Q: The starting design is an antibody Fv against a bacterial restriction endonuclease type IV Mrr domain-containing protein.

Target: MDDWFPIQVKQKDKVGRPDIDEFETAMRRAERKKGFFVAFDYSRDALAEIQDFFVREHKVIVPLTVQEILDEAIARKLA

Starting design: VH: QVQLQESGPGLVKPSQTLSLTCSFSGFSFTSLVIRLGWIRQPSGKGLEWLAYIDVADKKNYNPSLKSRLTISKDTSKNQVSLKITSVTAADTAVYFCARLRFTNFNYWGQGTLVTVSS VL: DIQMTQSTSSLSASVGDRVTITCRASQRVNLIVAWYQQKPGKAVKLLIYYVSDLQSGVPSRFSGSGSGTDYTLTISSLQQEDFATYFCQQYKKGRPTFGQGTKLEIK

In silico complex, binder last:
């Protein structure tokens, strides 16, 4: 089964709505229904747009943070 | 490993203020993707969301209880607290601390029982 | 506020059965619907989010579906550890509300 997911990484303190809009376009062009966004943080408007995108188009953007990824990596080592 | 642990008084008299504290570990409370909140369950009943707070101190309250609720955080202690004023027997419940990641509560504490009785 | 109603409060089933639990919203919700499992003495566990997306570490026998006001959780082959109470949740306008729960009992 093919599991590839587009991933966007942005070096920004807070990703805004326009950054999400850009990734939505990339997802549409790639014809993928699920993708991952990685950033240091997100504005509330960015998070709201991720929710609205799912409601409108039934496509999922998973908003991850660098800190969250680091927290998971540390937890795996301690386990 | 994400852990959430509630601490509460066990027993509270009517008309008093109920104070709850949640101590959390195993994750950083540093981004707007994460919020921390409180949910309660009266005996034999369903779940009722009370409040949540984000790292930038934006607070959201259940509208039906808003006038009696105060949520706060102390990030230096990894704690989130809830106060409920003017309690009655209807506030008797198990109180859960939970982590809201984006739109869902992906980690919950074990809960702490609070009984409101004379 | 949007009320979530689980019309069945208790459901009896045997190991190996296919079980469906339903949840109805009082008005259309945004497909941001989650399902939770609660066992006595244990922390509540997230199973499903976004109607049908499986939380990491949740067995594939759990699935979700629905749209509009009607949502379901299905367990395809019931296991001993699945006897628990199940809650649905909606998240419209950042104000979560939960169903009353459906207790899944042995036999």
């Amino acid at each position: 089964m093919d599991d590839w997911f587009p991933i966007q990484v942005k070096q920004k303190d807070k990703v805004g709505r326009p950054d999400i809009d850009e990734f939505e376009t990339a997802m549409r062009r790639a014809e993928r229904k699920k993708g991952f966004f990685v950033a240091f943080d997100y504005s509330r408007d960015a998070l709201a747009e991720i929710q609205d995108f799912f409601v409108r188009e039934h496509k999922v953007i998973v908003p991850l943070t660098v800190q969250e990824i680091l927290d998971e990596a540390i937890a795996r080592k301690l386990a | 490993q994400v852990q959430l642990q509630e601490s509460g008084p066990g027993l509270v008299k009517p008309s008093q203020t109920l104070s709850l504290t949640c101590s959390f570990s195993g994750f950083s409370f540093t981004s707007l993707v994460i919020r921390l909140g409180w949910i309660r369950q009266p005996s034999g009943k369903g779940l009722e969301w009370l409040a949540y707070i984000d790292v930038a101190d934006k607070k959201n309250y259940n509208p039906s209880l808003k006038s009696r609720l105060t949520i706060s955080k102390d990030t230096s202690k990894n704690q989130v607290s809830l106060k409920i004023t003017s309690v009655t027997a209807a506030d008797t419940a198990v109180y859960f601390c939970a982590r809201l990641r984006f739109t869902n509560f992906n980690y919950w504490g074990q809960g702490t029982l609070v009984t409101v009785s004379s | 506020d949007i009320q979530m109603t689980q019309s069945t409060s208790s459901l009896s089933a045997s190991v190996g059965d296919r079980v469906t639990i339903t949840c109805r919203a009082s008005q259309r919700v945004n497909l941001i619907v989650a399902w939770y499992q609660q066992k006595p003495g244990k922390a509540v566990k997230l199973l499903i989010y976004y109607v049908s997306d499986l939380q990491s570490g949740v067995p594939s026998r759990f699935s979700g579906s629905g749209s509009g006001t009607d949502y379901t959780l299905t367990i395809s082959s019931l296991q001993q550890e699945d006897f628990a109470t199940y809650f649905c949740q909606q998240y419209k306008k950042g104000r979560p509300t939960f169903g009353q729960g459906t207790k899944l009992e042995i036999k």

With each chain numbered sequentially, how does the antibody sit?

A: Heavy-chain CDR-H1 lies along target loop D41 to S43, and CDR-H2 meets target R44. In CDR-H3, heavy-chain R101 pairs with target E68, while heavy-chain F102 nestles between a helix and a strand. The light chain covers target F54 and its neighbors. These structures and all the binding effects are computed, not measured.

Q: Heavy-chain K58, in CDR-H2, rests against the like-charged target R44. True or false: heavy-chain K58W would outperform the start.

A: False, it is predicted to underperform. Tryptophan still lies against target R44, and the contacts don't explain why removing a repulsion fails to help. The start remains the working design.

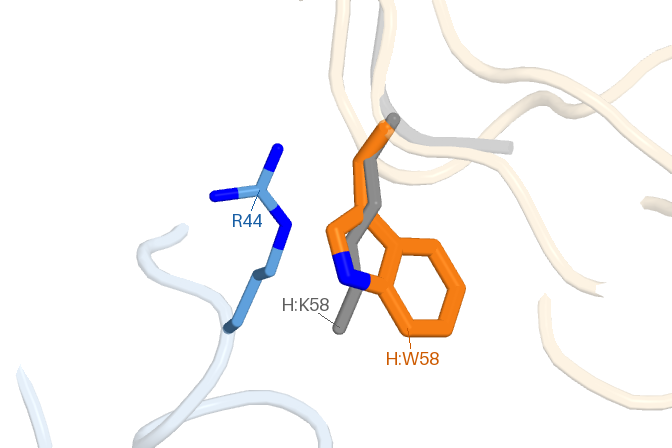
Heavy-chain K58W beside target R44, with the old side chain gray, the new one orange and the target blue. The close-ups each come from a single predicted structure, whose polar contacts are dashed; only those that persist from model to model count as bonds in the text.

Q: Next come heavy-chain T30L and S31Q with light-chain N30Y. The old residues respectively graze target D41 and Q67, contact D41, and contact V55. Does this variant bind more tightly?

A: No, less tightly in the prediction, so it is dropped. No reliable pose emerges. Larger side chains may crowd these CDR1 loops, but none can be singled out.

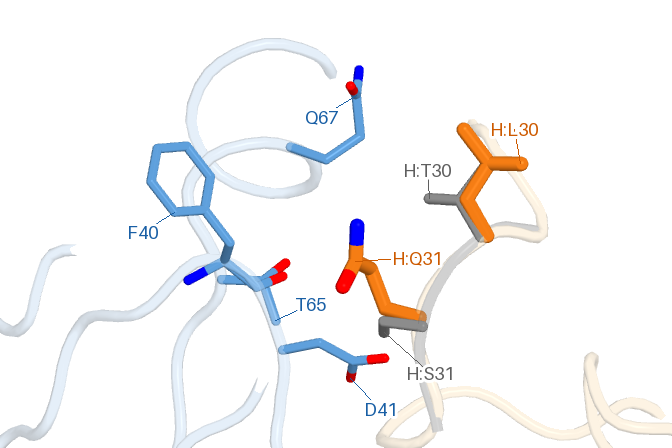
Heavy-chain S31Q and T30L near target D41 and Q67.

Q: Heavy-chain T30 sits at the rim, L32 hugs target D41, S43 and R44, and heavy-chain R101 bonds to target E68 and the P63 backbone. Would heavy-chain T30S, L32A and R101G tighten or loosen the grip?

A: Loosen it greatly, by prediction. The pose is uncertain, but trimming these side chains probably sacrifices both packing and a salt bridge.

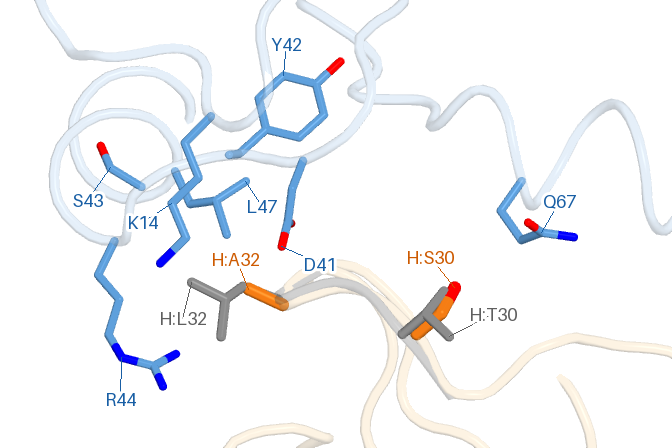
Heavy-chain L32A and T30S near target D41, S43, R44 and Q67.

Q: Heavy-chain V33, in CDR-H1, leans on target Y42. True or false: heavy-chain V33W binds less tightly than the working design.

A: True, predicted binding is far weaker. There is no dependable structure to inspect, though tryptophan is plausibly too bulky for the space valine fills.

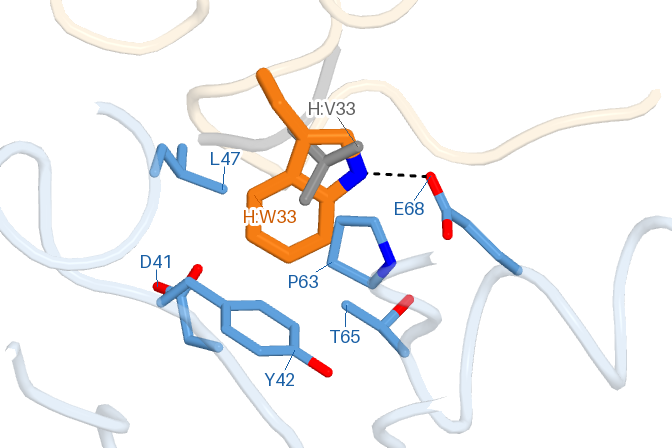
Heavy-chain V33W among target Y42, L47, P63 and T65.

Q: Heavy-chain A56, in CDR-H2, only brushes target R44. Is binding preserved with heavy-chain A56E?

A: Preserved and improved, the prediction says. Glutamate forms salt bridges with target K14 and R44, likely supplying the reach and negative charge this basic patch favors. The substitution joins the working design.

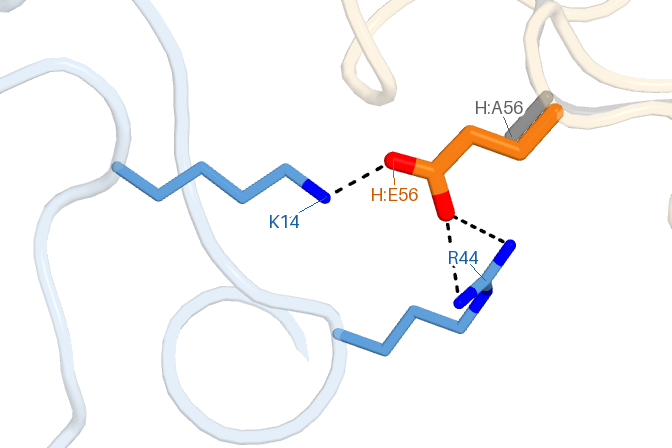
Heavy-chain A56E with target K14 and R44.

Q: Heavy-chain R101 holds target P63 and E68, heavy-chain F102 fits against target L47, I50, Q51 and P63, and light-chain L31 meets target F54 and H58. Do heavy-chain R101G and F102W with light-chain L31Y hurt binding?

A: Yes, they hurt predicted binding badly. Both new rings keep the old partners, but glycine makes no lasting contact. Nearby packing shifts, with heavy-chain T103 leaving target Q51. Losing arginine's bonds is a likely cause, although this step doesn't isolate it.

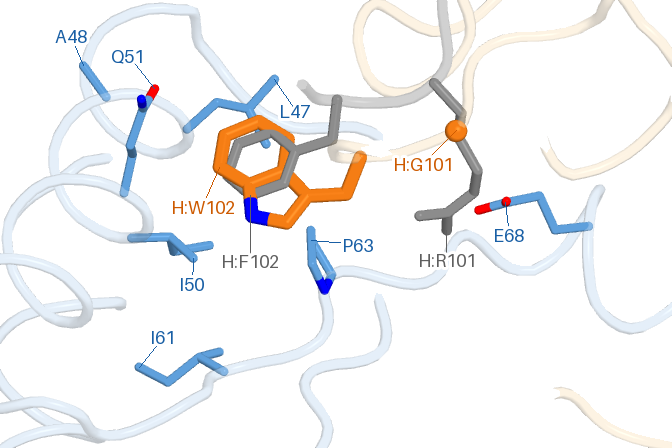
Heavy-chain F102W and R101G near target L47, I50, Q51, P63 and E68.

Q: Light-chain Y49, in the framework, skims target K34. True or false: light-chain Y49L would outperform the working design.

A: False, the two are expected to tie, so tyrosine stays. Leucine has no stable target contact and heavy-chain T103 slips off target Q51, suggesting that neither contact matters much.

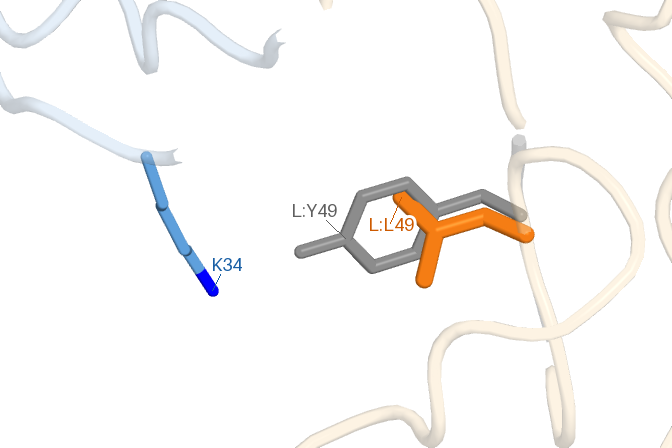
Light-chain Y49L near target K34.

Q: In CDR-H1, heavy-chain S28, S31 and L32 touch target Q67, D41 and R44 respectively, and the leucine's backbone bonds to target D41. Does a variant with heavy-chain S28K, S31P and L32Q bind more tightly?

A: No, it is computed to bind far less tightly, with no trustworthy pose. Proline might distort the loop and glutamine might pack poorly, but their effects can't be separated from the lysine's.

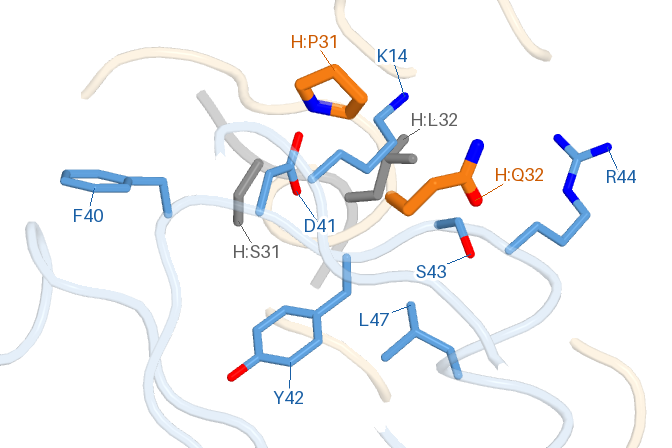
Heavy-chain L32Q and S31P near target D41, S43 and R44.

Q: Heavy-chain L32 contacts target D41 and R44, heavy-chain V33 meets target Y42, and heavy-chain E56 bridges target K14 and R44. Would heavy-chain L32Y, V33M and E56D tighten or loosen the grip?

A: Loosen it, as modelled. Tyrosine spreads onto target K14 and Y42, and methionine reaches target L47, P63 and T65. However, the shorter aspartate loses target K14, and heavy-chain S28 leaves target Q67. Broader packing apparently doesn't compensate.

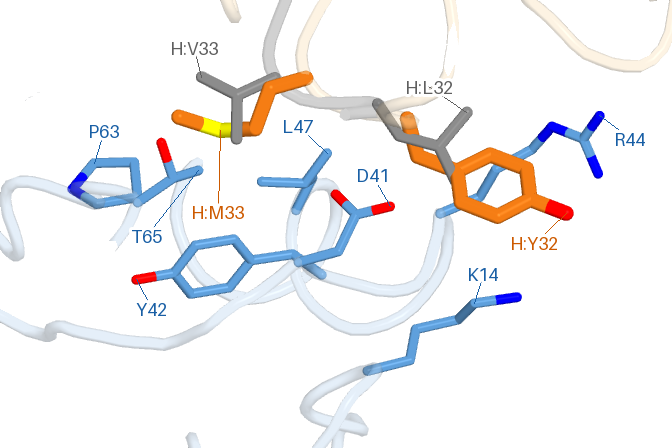
Heavy-chain L32Y and V33M among target K14, Y42, R44, L47 and P63.

Q: Heavy-chain R101 pairs with target E68, heavy-chain F102 spans helix and strand, and light-chain D53 hardly reaches target K34 and V60. True or false: heavy-chain R101Q and F102V with light-chain D53F bind less tightly.

A: True, the prediction is weaker. Glutamine only grazes target P63 and E68, and valine keeps P63 but loses the helix. Those losses probably outweigh the new light-chain ring's contact with target V60.

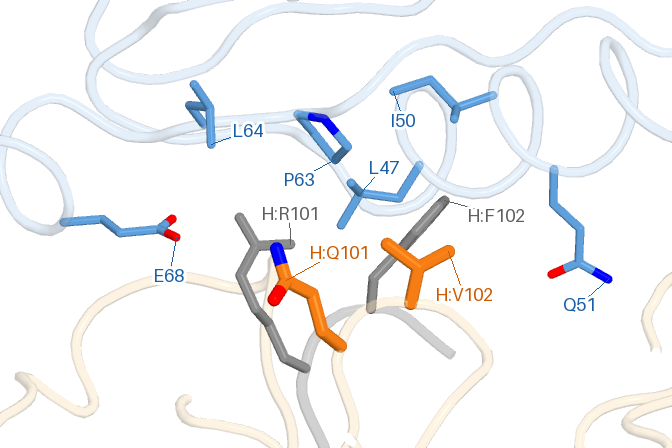
Heavy-chain F102V and R101Q near target L47, I50, Q51, P63 and E68.

Q: The next step combines heavy-chain R101H with light-chain D53E and Y91F. The arginine bonds to target P63 and E68, the aspartate skims target K34 and V60, and the tyrosine brushes target Q51. Is binding preserved?

A: Yes, predicted binding is essentially preserved, and the working design stands. Histidine hydrogen-bonds to target E68 but gives up the salt bridge and backbone bond. Glutamate bridges to target K34 and rests on V60, while phenylalanine stays marginal. A gain and a loss may be cancelling.

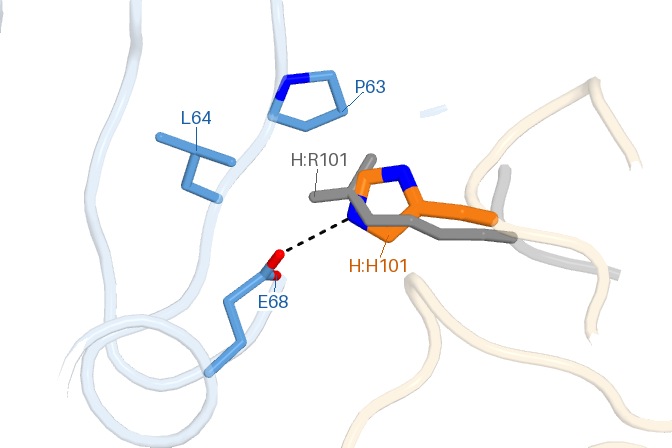
Heavy-chain R101H beside target P63, L64 and E68.

Q: Light-chain Y50, in CDR-L2, lies across target F54 and V60. Does light-chain Y50R hurt binding?

A: No, computed binding is essentially unchanged, and tyrosine is retained. Arginine covers the same residues, perhaps using its long hydrocarbon stem, though CDR-H3 loses some packing.

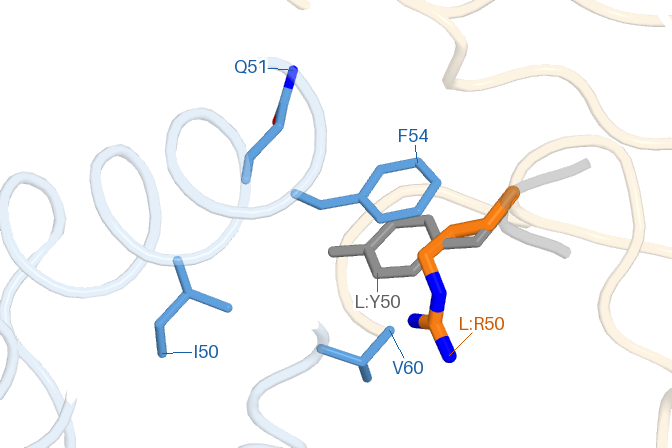
Light-chain Y50R near target F54 and V60.

Q: Heavy-chain E56 bridges target K14 and R44, while heavy-chain R101 and F102 hold target E68, P63 and the adjoining helix. True or false: heavy-chain E56D, R101H and F102I would outperform the working design.

A: False, they are expected to underperform. Aspartate misses target K14, histidine keeps only the bond to target P63, and isoleucine loses target L47, I50 and Q51. Reduced reach at any of these positions could be responsible.

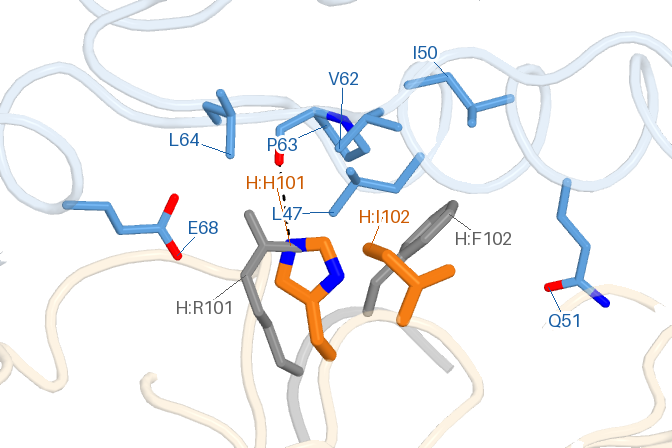
Heavy-chain F102I and R101H near target L47, I50, Q51, P63 and E68.

Q: Returning to heavy-chain V33 against target Y42, does heavy-chain V33T bind more tightly?

A: No, less tightly by prediction. Threonine has a similar shape and still touches target Y42, so the likely cost is placing a hydroxyl in mostly nonpolar surroundings.

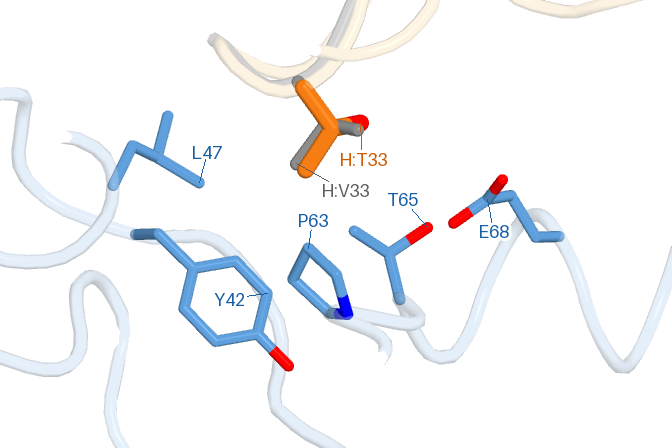
Heavy-chain V33T among target Y42, L47, P63 and T65.

Q: Heavy-chain T30 grazes target D41, light-chain V29 has no consistent target contact, and light-chain D53 skims target K34 and V60. Would heavy-chain T30V with light-chain V29K and D53E tighten or loosen the grip?

A: Tighten it, as modelled, and all three enter the working design. Valine settles on target Q67, glutamate bridges to target K34 and contacts V60, and lysine finds no regular partner. Light-chain V51 and Y91 gain target F54 and Q51 respectively, while light-chain L31 lets go. The salt bridge plausibly helps, but it also appears in the earlier tie, and no substitution is isolated.

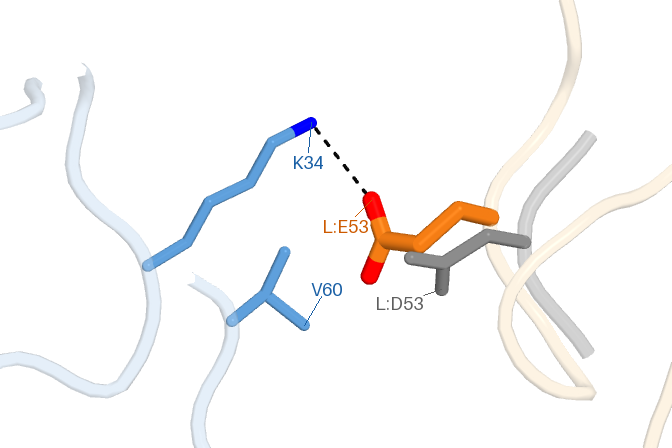
Light-chain D53E with target K34 and V60.

Q: Which design ranks best overall?

A: The one carrying heavy-chain T30V and A56E with light-chain V29K and D53E. It is predicted to bind far better than the start, with a confidently modelled interface.

Its sequence: VH: QVQLQESGPGLVKPSQTLSLTCSFSGFSFVSLVIRLGWIRQPSGKGLEWLAYIDVEDKKNYNPSLKSRLTISKDTSKNQVSLKITSVTAADTAVYFCARLRFTNFNYWGQGTLVTVSS VL: DIQMTQSTSSLSASVGDRVTITCRASQRKNLIVAWYQQKPGKAVKLLIYYVSELQSGVPSRFSGSGSGTDYTLTISSLQQEDFATYFCQQYKKGRPTFGQGTKLEIK

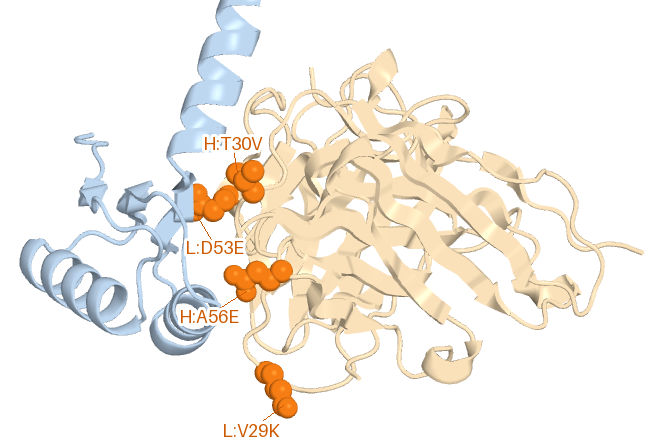
The final complex, with the target pale blue, the binder pale orange and side chains that differ from the start as orange spheres.

Q: What does this target want from a binder?

A: The predictions favor acidic side chains long enough to reach its basic residues: glutamate at heavy-chain 56 for target K14 and R44 and, less certainly, at light-chain 53 for target K34.

At the center, they favor arginine at heavy-chain 101 for target E68 and P63, phenylalanine at heavy-chain 102 against the helix, and leucine at heavy-chain 32 along the loop, although that evidence comes from combined substitutions. Heavy-chain 33 does best with a small, nonpolar valine, whereas light-chain 49 and 50 tolerate the replacements tried.

They disfavor tryptophan or threonine at heavy-chain 33, tryptophan at heavy-chain 58, and combinations that remodel heavy-chain 31 and 32 or strip CDR-H3 of its reach.